# Side-chain changes in a minibinder against a DUF2141 domain-containing protein

The site on this DUF2141 domain-containing protein posed a mixed chemical problem. Its strands and loops placed aromatic and aliphatic side chains beside acidic residues and exposed backbone, so a binder had to cover nonpolar surface while accommodating polar groups.

Target sequence: MRILLIALFLAPWTIFSQNNISVHVHNVPSNKGHINVAVYNSDATFLSFDGVFKAGTEVAHEGIVQLLIEDLPPGEYALAVFHDENGNGELDTNWLGVPKEKVAFSKGKMKTFGPPKYNECAFRIHSDYEINVEL

Starting minibinder, 77 residues: SEAEREAALIRRFKFLKIGSMMAIGRVEGGEVSPELARELRAFIREARRAREVIKDPKYRREAQELIEKLREALARQ

Computed backbone of the complex, before any changes:
């Protein structure tokens, strides 16, 4: 009988990939629509279409909305959050505009001419993590 | 399900639209740099991907409009 010693070496490694981020989104102005969160894990992928590492959505309610993003390895992440108030919620497409939907980021602030850089939003996790984001 | 996958793609597109429109705003504010030009080219590539994979005609049209705006901004670099 062959004993699978390899299994013993893999078990401790698996434990480190089970972290959750609890996201508390503050200043939600209404019960309309959804709060959407995207998780990015590098500068190169920040706010990209293909580079979303994890995502979450929750029905909006006035005040504070909590979302749970599950199963993240230890590492560095940044969050982008938007409130889509009406299922068909449109970002203004008139080519002049900053988006009319409310947008927020982990640790970073919207600047006059654009979002914060990835590195301004980034935080590291080593275990389950809790973060507050202000709309 | 197909509907859930489509909804997720549309949400990804909305995040891309946020980053793209803010980069366009930087151009309109007068910023000119090789870094901004690279960001604009990346957003164009991503908007084309969104146009190709999203099925909803409304969002396909919005992606095309975004590509055109990004190209205009890039031309000013």
């Amino acid at each position: 009988m062959r004993i699978l010693l390899i299994a013993l070496f893999l078990a401790p490694w698996t434990i480190f990939s089970q972290n959750n981020i609890s996201v508390h989104v503050h200043n939600v102005p209404s019960n309309k629509g959804h709060i959407n969160v995207a998780v990015y894990n590098s500068d190169a992928t920040f706010l990209s279409f293909d580079g979303v590492f994890k995502a979450g959505t929750e029905v909006a309610h006035e005040g504070i909305v909590q979302l749970l993003i599950e199963d993240l390895p230890p590492g560095e992440y940044a969050l982008a959050v938007f409130h889509d108030e009406n299922g068909n919620g449109e970002l203004d497409t008139n080519w002049l505009g900053v988006p009319k939907e409310k947008v927020a980021f982990s640790k970073g602030k919207m600047k006059t001419f654009g979002p914060p850089k990835y590195n301004e939003c980034a935080f590291r996790i080593h275990s389950d993590y809790e973060i507050n984001v202000e709309l | 399900s197909e509907a859930e996958r489509e909804a997720a793609l549309i949400r990804r597109f909305k995040f891309l639209k946020i980053g793209s429109m803010m980069a366009i705003g930087r151009v309109e504010g007068g910023e000119v740099s090789p870094e901004l030009a690279r960001e604009l080219r990346a957003f164009i590539r991503e908007a084309r991907r969104a146009r190709e994979v999203i099925k909803d005609p409304k969002y396909r049209r919005e992606a095309q409009e975004l590509i055109e705006k990004l190209r205009e901004a890039l031309a000013r670099q």

Every binding outcome here, like every structure, was computed rather than measured.

At the start, binder helix 1 lay across the target's strands and neighbouring loops, while helix 2 met the loop carrying target Phe49 and Asp50. Each mutant was made from, and compared with, the best design so far, called the parent.

## 1. A42L

A42L weakened the modelled interaction. Ala42, in binder helix 2, had no steady target contact, and the larger leucine only grazed target Ala44. Binder Lys14 gained packing on target Leu91 while binder Met21 lost target Gly97, an exchange that did not clearly explain the result.

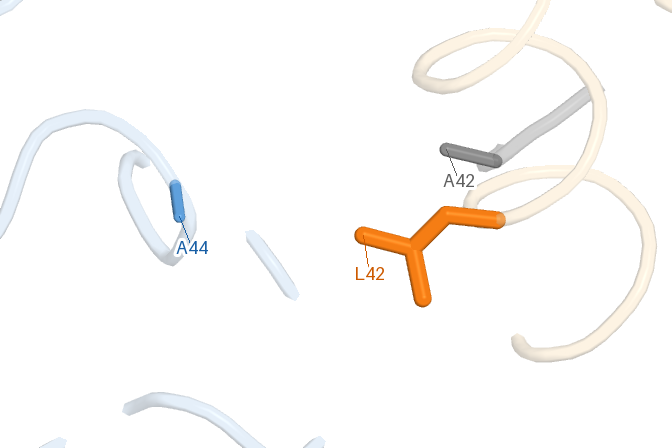
A42L near target Ala44, with the old side chain gray, the new one orange and the target blue. Each close-up shows one of several predicted models, with close polar atoms joined by dashes; the text follows the consensus of the predictions, so the two can differ.

## 2. R12F

R12F caused a large predicted loss. Arg12, in binder helix 1, had rested against target Phe49 and Val52, but the mutant could not be placed reliably. Nonpolar bulk was apparently no substitute for arginine's flexible chain and charged tip.

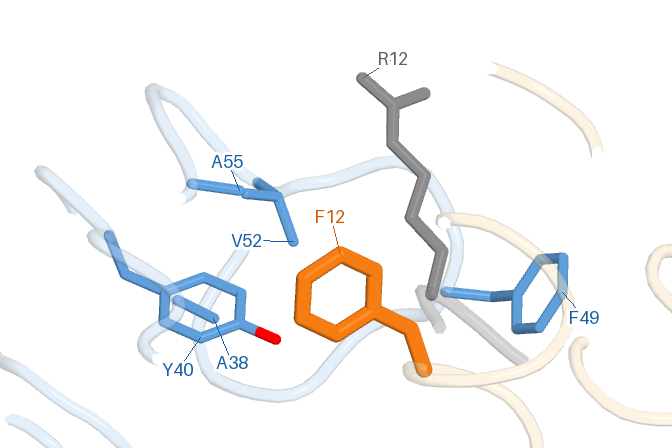
R12F with target Tyr40, Phe49 and Val52.

## 3. E6Q and D56S

The E6Q and D56S mutant was predicted to bind worse. The mutations removed negative charges from binder helix 1 and a loop, at positions without steady target contact before or after. Binder Lys17 lost its packing on target Leu91, but the link to either mutation was unclear.

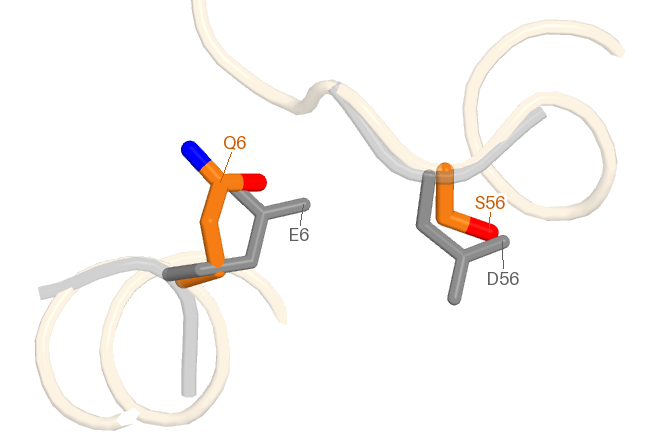
E6Q and D56S, with no target residue close enough to draw.

## 4. G29D and E46Q

With G29D and E46Q, the modelled interaction got stronger, and this mutant became the parent. Glu46, in binder helix 2, had hydrogen-bonded to the backbone of target Phe49 and Asp50 while holding its negative charge near that aspartate. Neutral glutamine kept those bonds and added packing on Asp50, probably relieving repulsion. Binder position 29 made no steady contact in either form, although this pair did not separate the two effects.

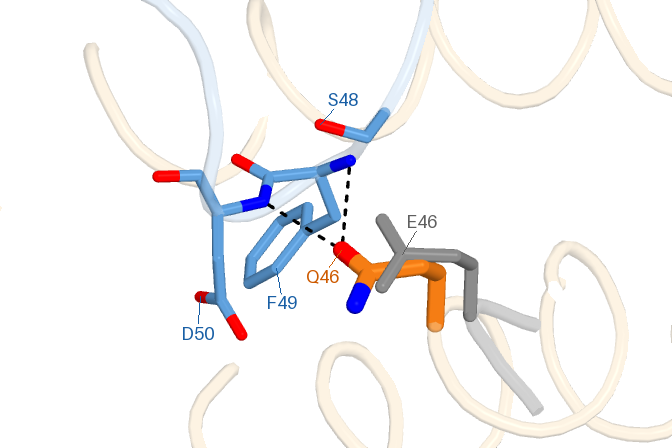
E46Q beside target Ser48, Phe49 and Asp50.

## 5. F15V and E62L

F15V with E62L was predicted to impair binding severely. Phe15, in binder helix 1, had covered target strand residues Asn36, Val37, Ala38, Ala80, Val81 and Phe82. Valine kept only Phe82 of these and touched target Tyr40 and Leu47 instead. In binder helix 3, Leu62 removed a like charge near target Asp92, so the missing aromatic ring was the likelier cause.

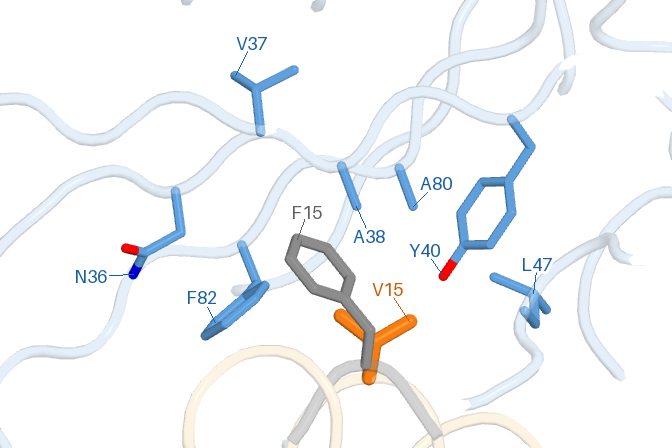
F15V among target Asn36, Ala38, Tyr40, Leu47 and Phe82.

## 6. L9I and Y59N

A predicted loss followed L9I and Y59N. Binder position 9 still contacted target Phe49, while the shorter Asn59 in helix 3 gave up tyrosine's faint contacts with target Asn88 and Asp92. Binder Arg12 also shifted, leaving target Val52 and forming a salt bridge with Asp50. Neither mutation could be singled out.

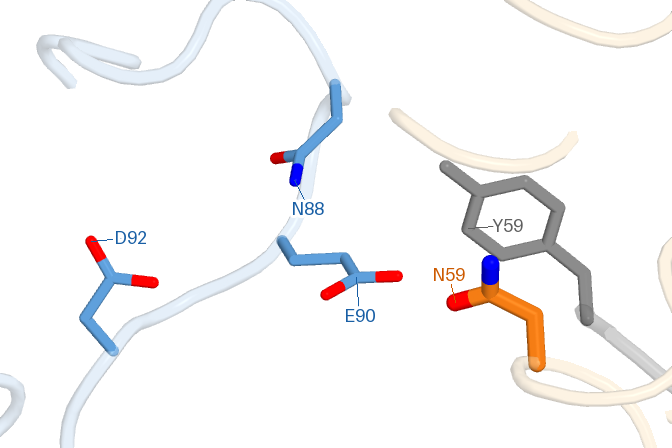
Y59N near target Asn88, Glu90 and Asp92.

## 7. K14M

K14M left predicted binding about the same and was not retained. Lys14, in binder helix 1, had formed a salt bridge with target Asp84. Methionine lost it but stayed against target Phe82 and added Gly89 and Glu90, while binder Lys58 paired with that glutamate. The new contacts may have offset the missing bridge.

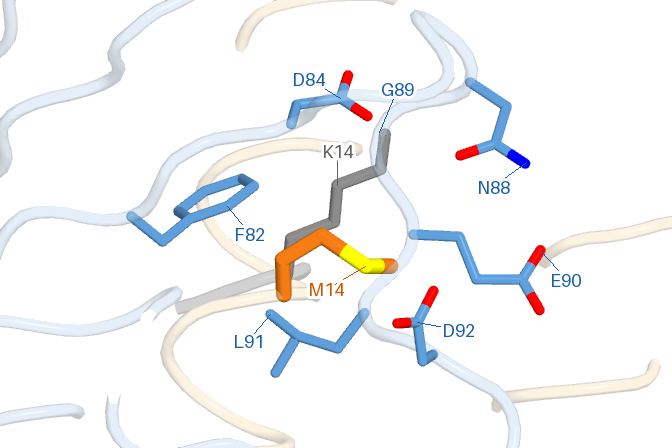
K14M with target Phe82, Asp84, Gly89 and Glu90.

## 8. I54V

I54V gave a predicted gain and was carried forward. Ile54, in a binder loop, had only brushed target Phe49, and the smaller valine made no steady contact. Binder Arg12 gained a hydrogen bond to the Phe49 backbone, suggesting an indirect benefit from how the binder settled around this target loop.

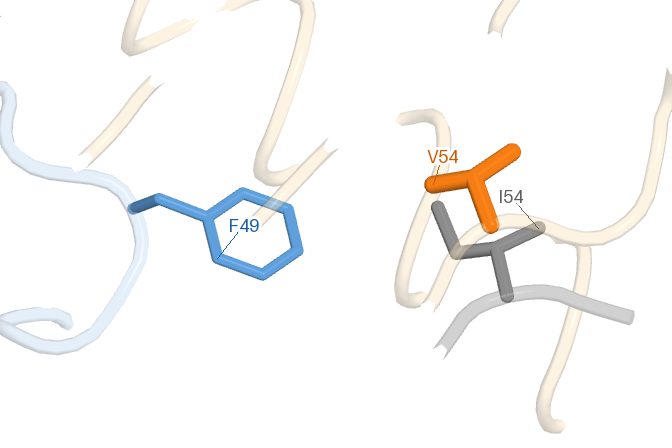
I54V near target Phe49.

## 9. I10A and R12V

I10A and R12V made the modelled interaction much weaker. In the parent, binder Ile10 had scarcely reached target Gly89, whereas binder Arg12 had packed against target Phe49 and Val52 and bonded to the Phe49 backbone. No dependable arrangement emerged for the mutant, with the loss of arginine the more plausible cause.

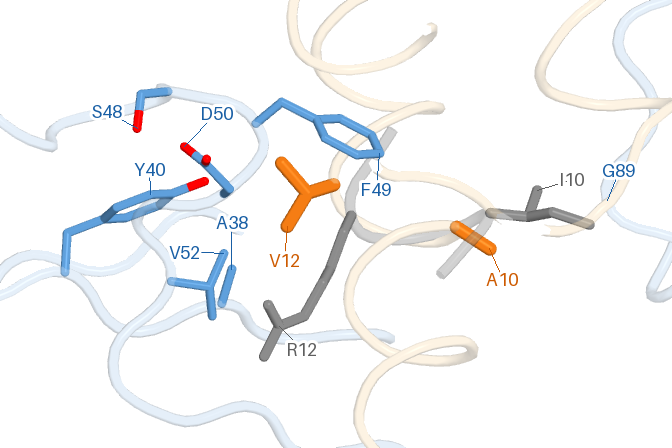
R12V and I10A with target Phe49, Asp50, Val52 and Gly89.

## 10. M21Y and K69V

Predicted binding held roughly level with M21Y and K69V, so the parent stayed. In binder helix 1, Met21 had touched target Leu96, while tyrosine lay against Gly97 and Pro99. In helix 3, Val69 lost lysine's marginal contact with target Trp95. The mutations could each have been neutral or could have cancelled out.

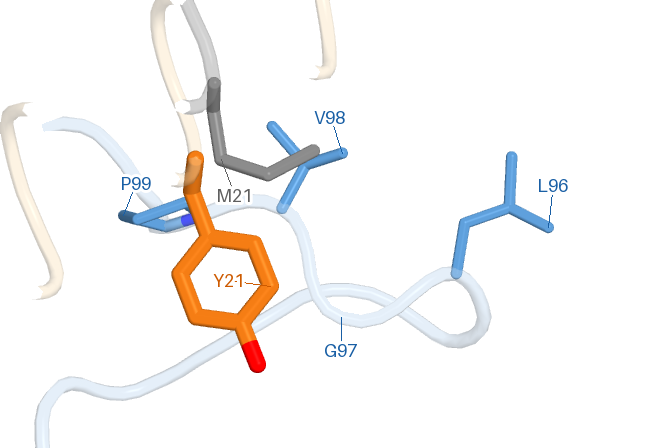
M21Y beside target Leu96, Gly97, Val98 and Pro99.

## 11. I10E and A50E

The mutant carrying I10E and A50E was predicted to bind far worse. Its position on the target was uncertain. In the parent, binder Ile10 had grazed target Gly89, and binder Ala50 in helix 2 had sat against target Phe49. Glutamate at 50 may have crowded that ring and brought negative charge toward target Asp50, though I10E could also have contributed.

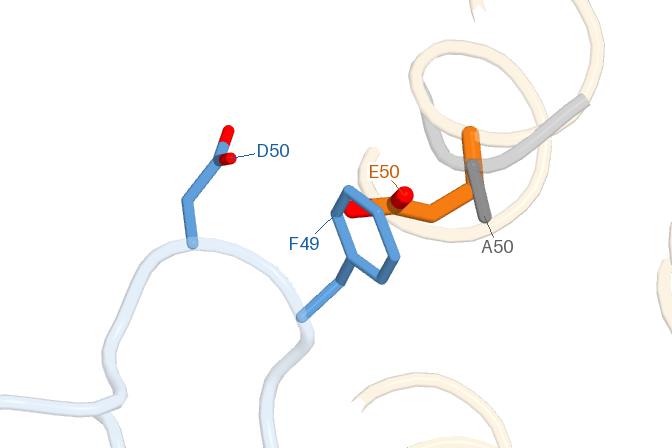
A50E laid onto the parent's pose, with target Phe49 and Asp50.

## 12. R12L and Q46Y

R12L with Q46Y produced a large predicted loss. Binder Arg12 and Gln46 had both hydrogen-bonded to the backbone of the target's Phe49 loop. Leucine's side chain cannot make such bonds, and tyrosine holds its polar group much farther out. Without a reliable model of the complex, this explanation remained tentative.

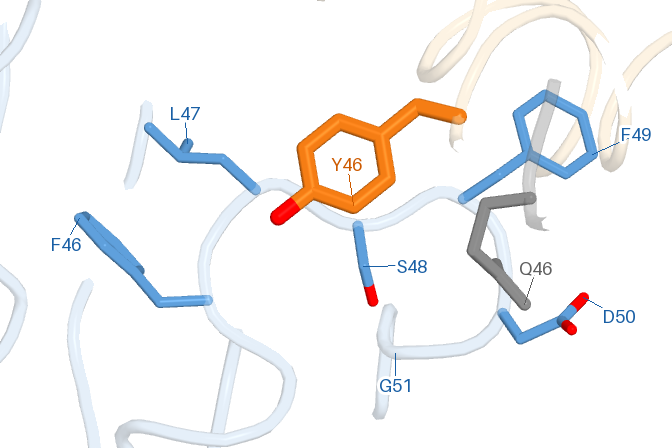
Q46Y beside the target loop from Phe46 to Gly51.

## 13. R11Q and R12M

R11Q and R12M sharply weakened the modelled interaction. Binder Arg11 had contacted target Asn36, Thr57 and Phe82, while its neighbour Arg12 held the Phe49 loop. The mutant lacked both positive charges and had no trustworthy placement. Methionine offered flexibility, but presumably could not replace arginine's hydrogen bonding.

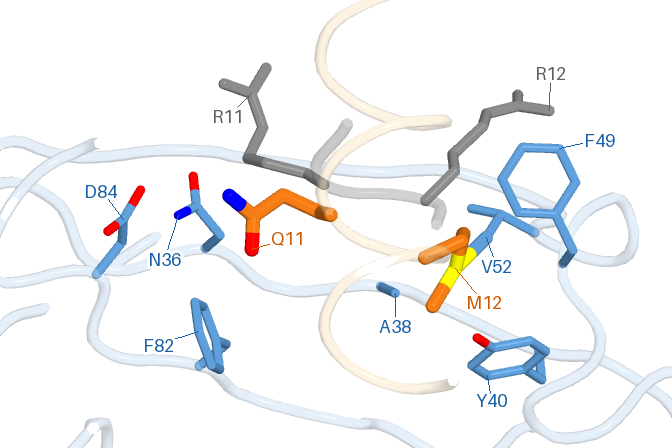
R12M and R11Q with target Asn36, Phe49, Val52 and Phe82.

## 14. R11S and Q46F

R11S and Q46F were predicted to impair binding greatly. Binder Ser11 still reached target Asn36 but no longer Thr57 or Phe82. Binder Phe46 kept packing on target Ser48 and Phe49 but lost glutamine's backbone hydrogen bonds, and binder Arg49 stopped packing against target Asp50. Both mutations plausibly contributed.

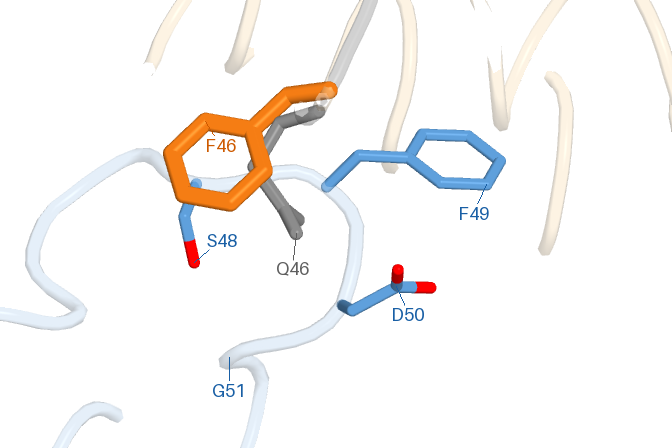
Q46F with target Ser48, Phe49, Asp50 and Gly51.

## 15. R12V and Q46H

Predicted binding fell steeply with R12V and Q46H. Both binder side chains that had bonded to the backbone of the target's Phe49 loop were replaced, and no new contacts could be assigned with confidence. Histidine can form hydrogen bonds, but its suitability could not be judged alongside the loss of Arg12.

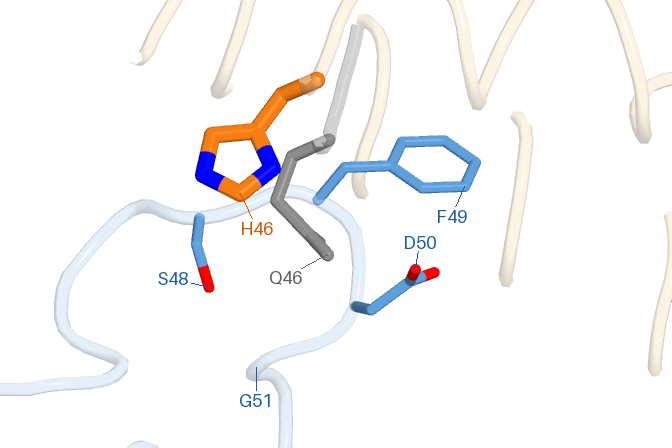
Q46H near target Ser48, Phe49 and Asp50.

## 16. M21Y and A42L

M21Y with A42L was predicted to improve binding, and both mutations entered the parent. Binder Tyr21 traded methionine's contact with target Leu96 for Gly97 and Pro99, a surface suited to a flat ring. Binder Leu42 reached target Ser48, which alanine had not. Binder Arg12 and Tyr59 gained hydrogen bonds to the backbones of target Val52 and Asn88, respectively.

A42L alone had given a predicted loss in mutant 1, and M21Y with K69V had changed little, so the benefit appeared to depend on the surrounding sequence.

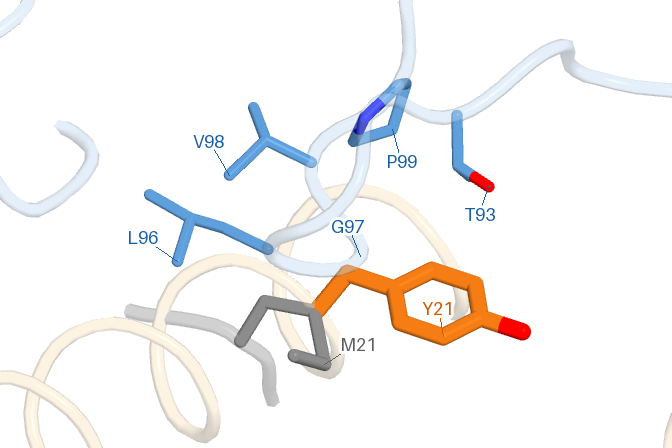
M21Y with target Leu96, Gly97 and Pro99.

## 17. R12V

R12V alone made the modelled interaction far weaker. Binder Val12 still touched target Phe49 and Val52 but lost arginine's hydrogen bonds to their backbones, and binder Leu42 came away from target Ser48. This suggested that packing at position 12 was insufficient without arginine's reach and polar tip.

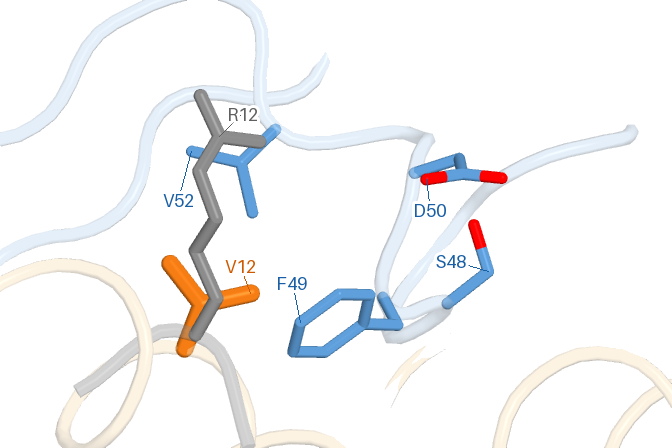
R12V beside target Ser48, Phe49, Asp50 and Val52.

## 18. Q46E

The reversion Q46E brought a large predicted loss. Binder Glu46 kept the backbone bonds to target Phe49 and Asp50, but replaced glutamine's hydrogen bond to the Asp50 side chain with a close like charge. Binder Arg12 also lost its bond to target Val52, and binder Leu42 its contact with target Ser48. Because glutamate and glutamine are nearly the same size, repulsion was the likely cause, supporting E46Q as the useful mutation in mutant 4.

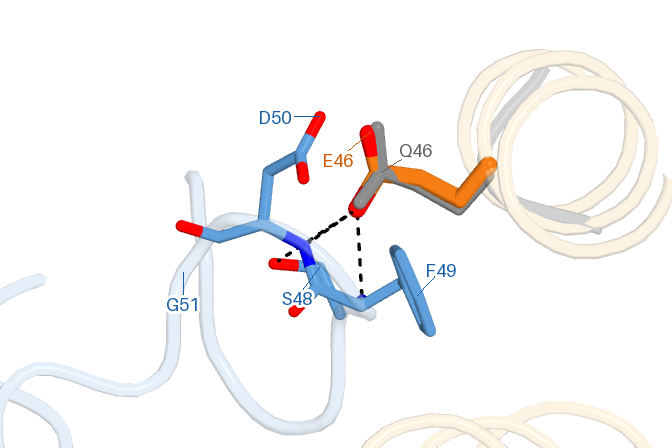
Q46E with target Ser48, Phe49, Asp50 and Gly51.

## What the predictions favored

Mutant 16 was the best design overall, carrying M21Y, G29D, A42L, E46Q and I54V. It was predicted to bind far better than the starting design, with a confidently modelled interface.

Final sequence: SEAEREAALIRRFKFLKIGSYMAIGRVEDGEVSPELARELRLFIRQARRAREVVKDPKYRREAQELIEKLREALARQ

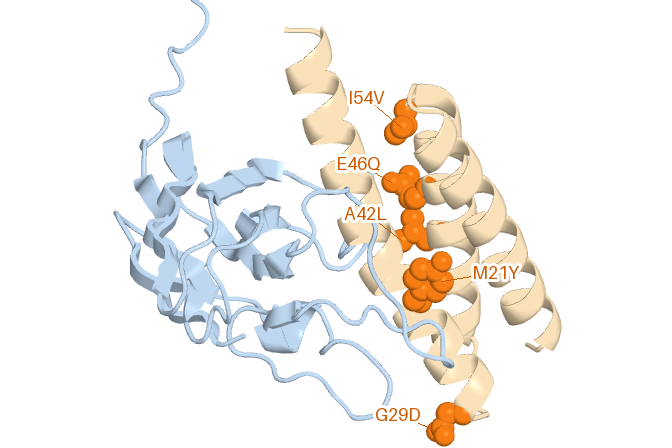
The final complex, with the target pale blue, the binder pale orange and side chains that differ from the start as orange spheres.

The predictions favored a binder that surrounded target Phe49 with nonpolar side chains, here Leu9, Phe13, Ala50 and Val53, while hydrogen-bonding to that loop's backbone through arginine at 12 and neutral glutamine at 46. Over the target strands, they appeared to favor a broad aromatic ring at binder position 15. Binder position 14 accepted lysine or methionine, valine was preferred to isoleucine at 54, and Tyr21 and Leu42 helped as a pair.

The clearest changes to avoid were a nonpolar replacement for binder Arg12 and a negative charge at binder position 46, beside target Asp50. Aromatic residues at 46, shorter side chains at 11 or 15, and glutamate at 50 also accompanied large predicted losses, although each was tested only with a second mutation.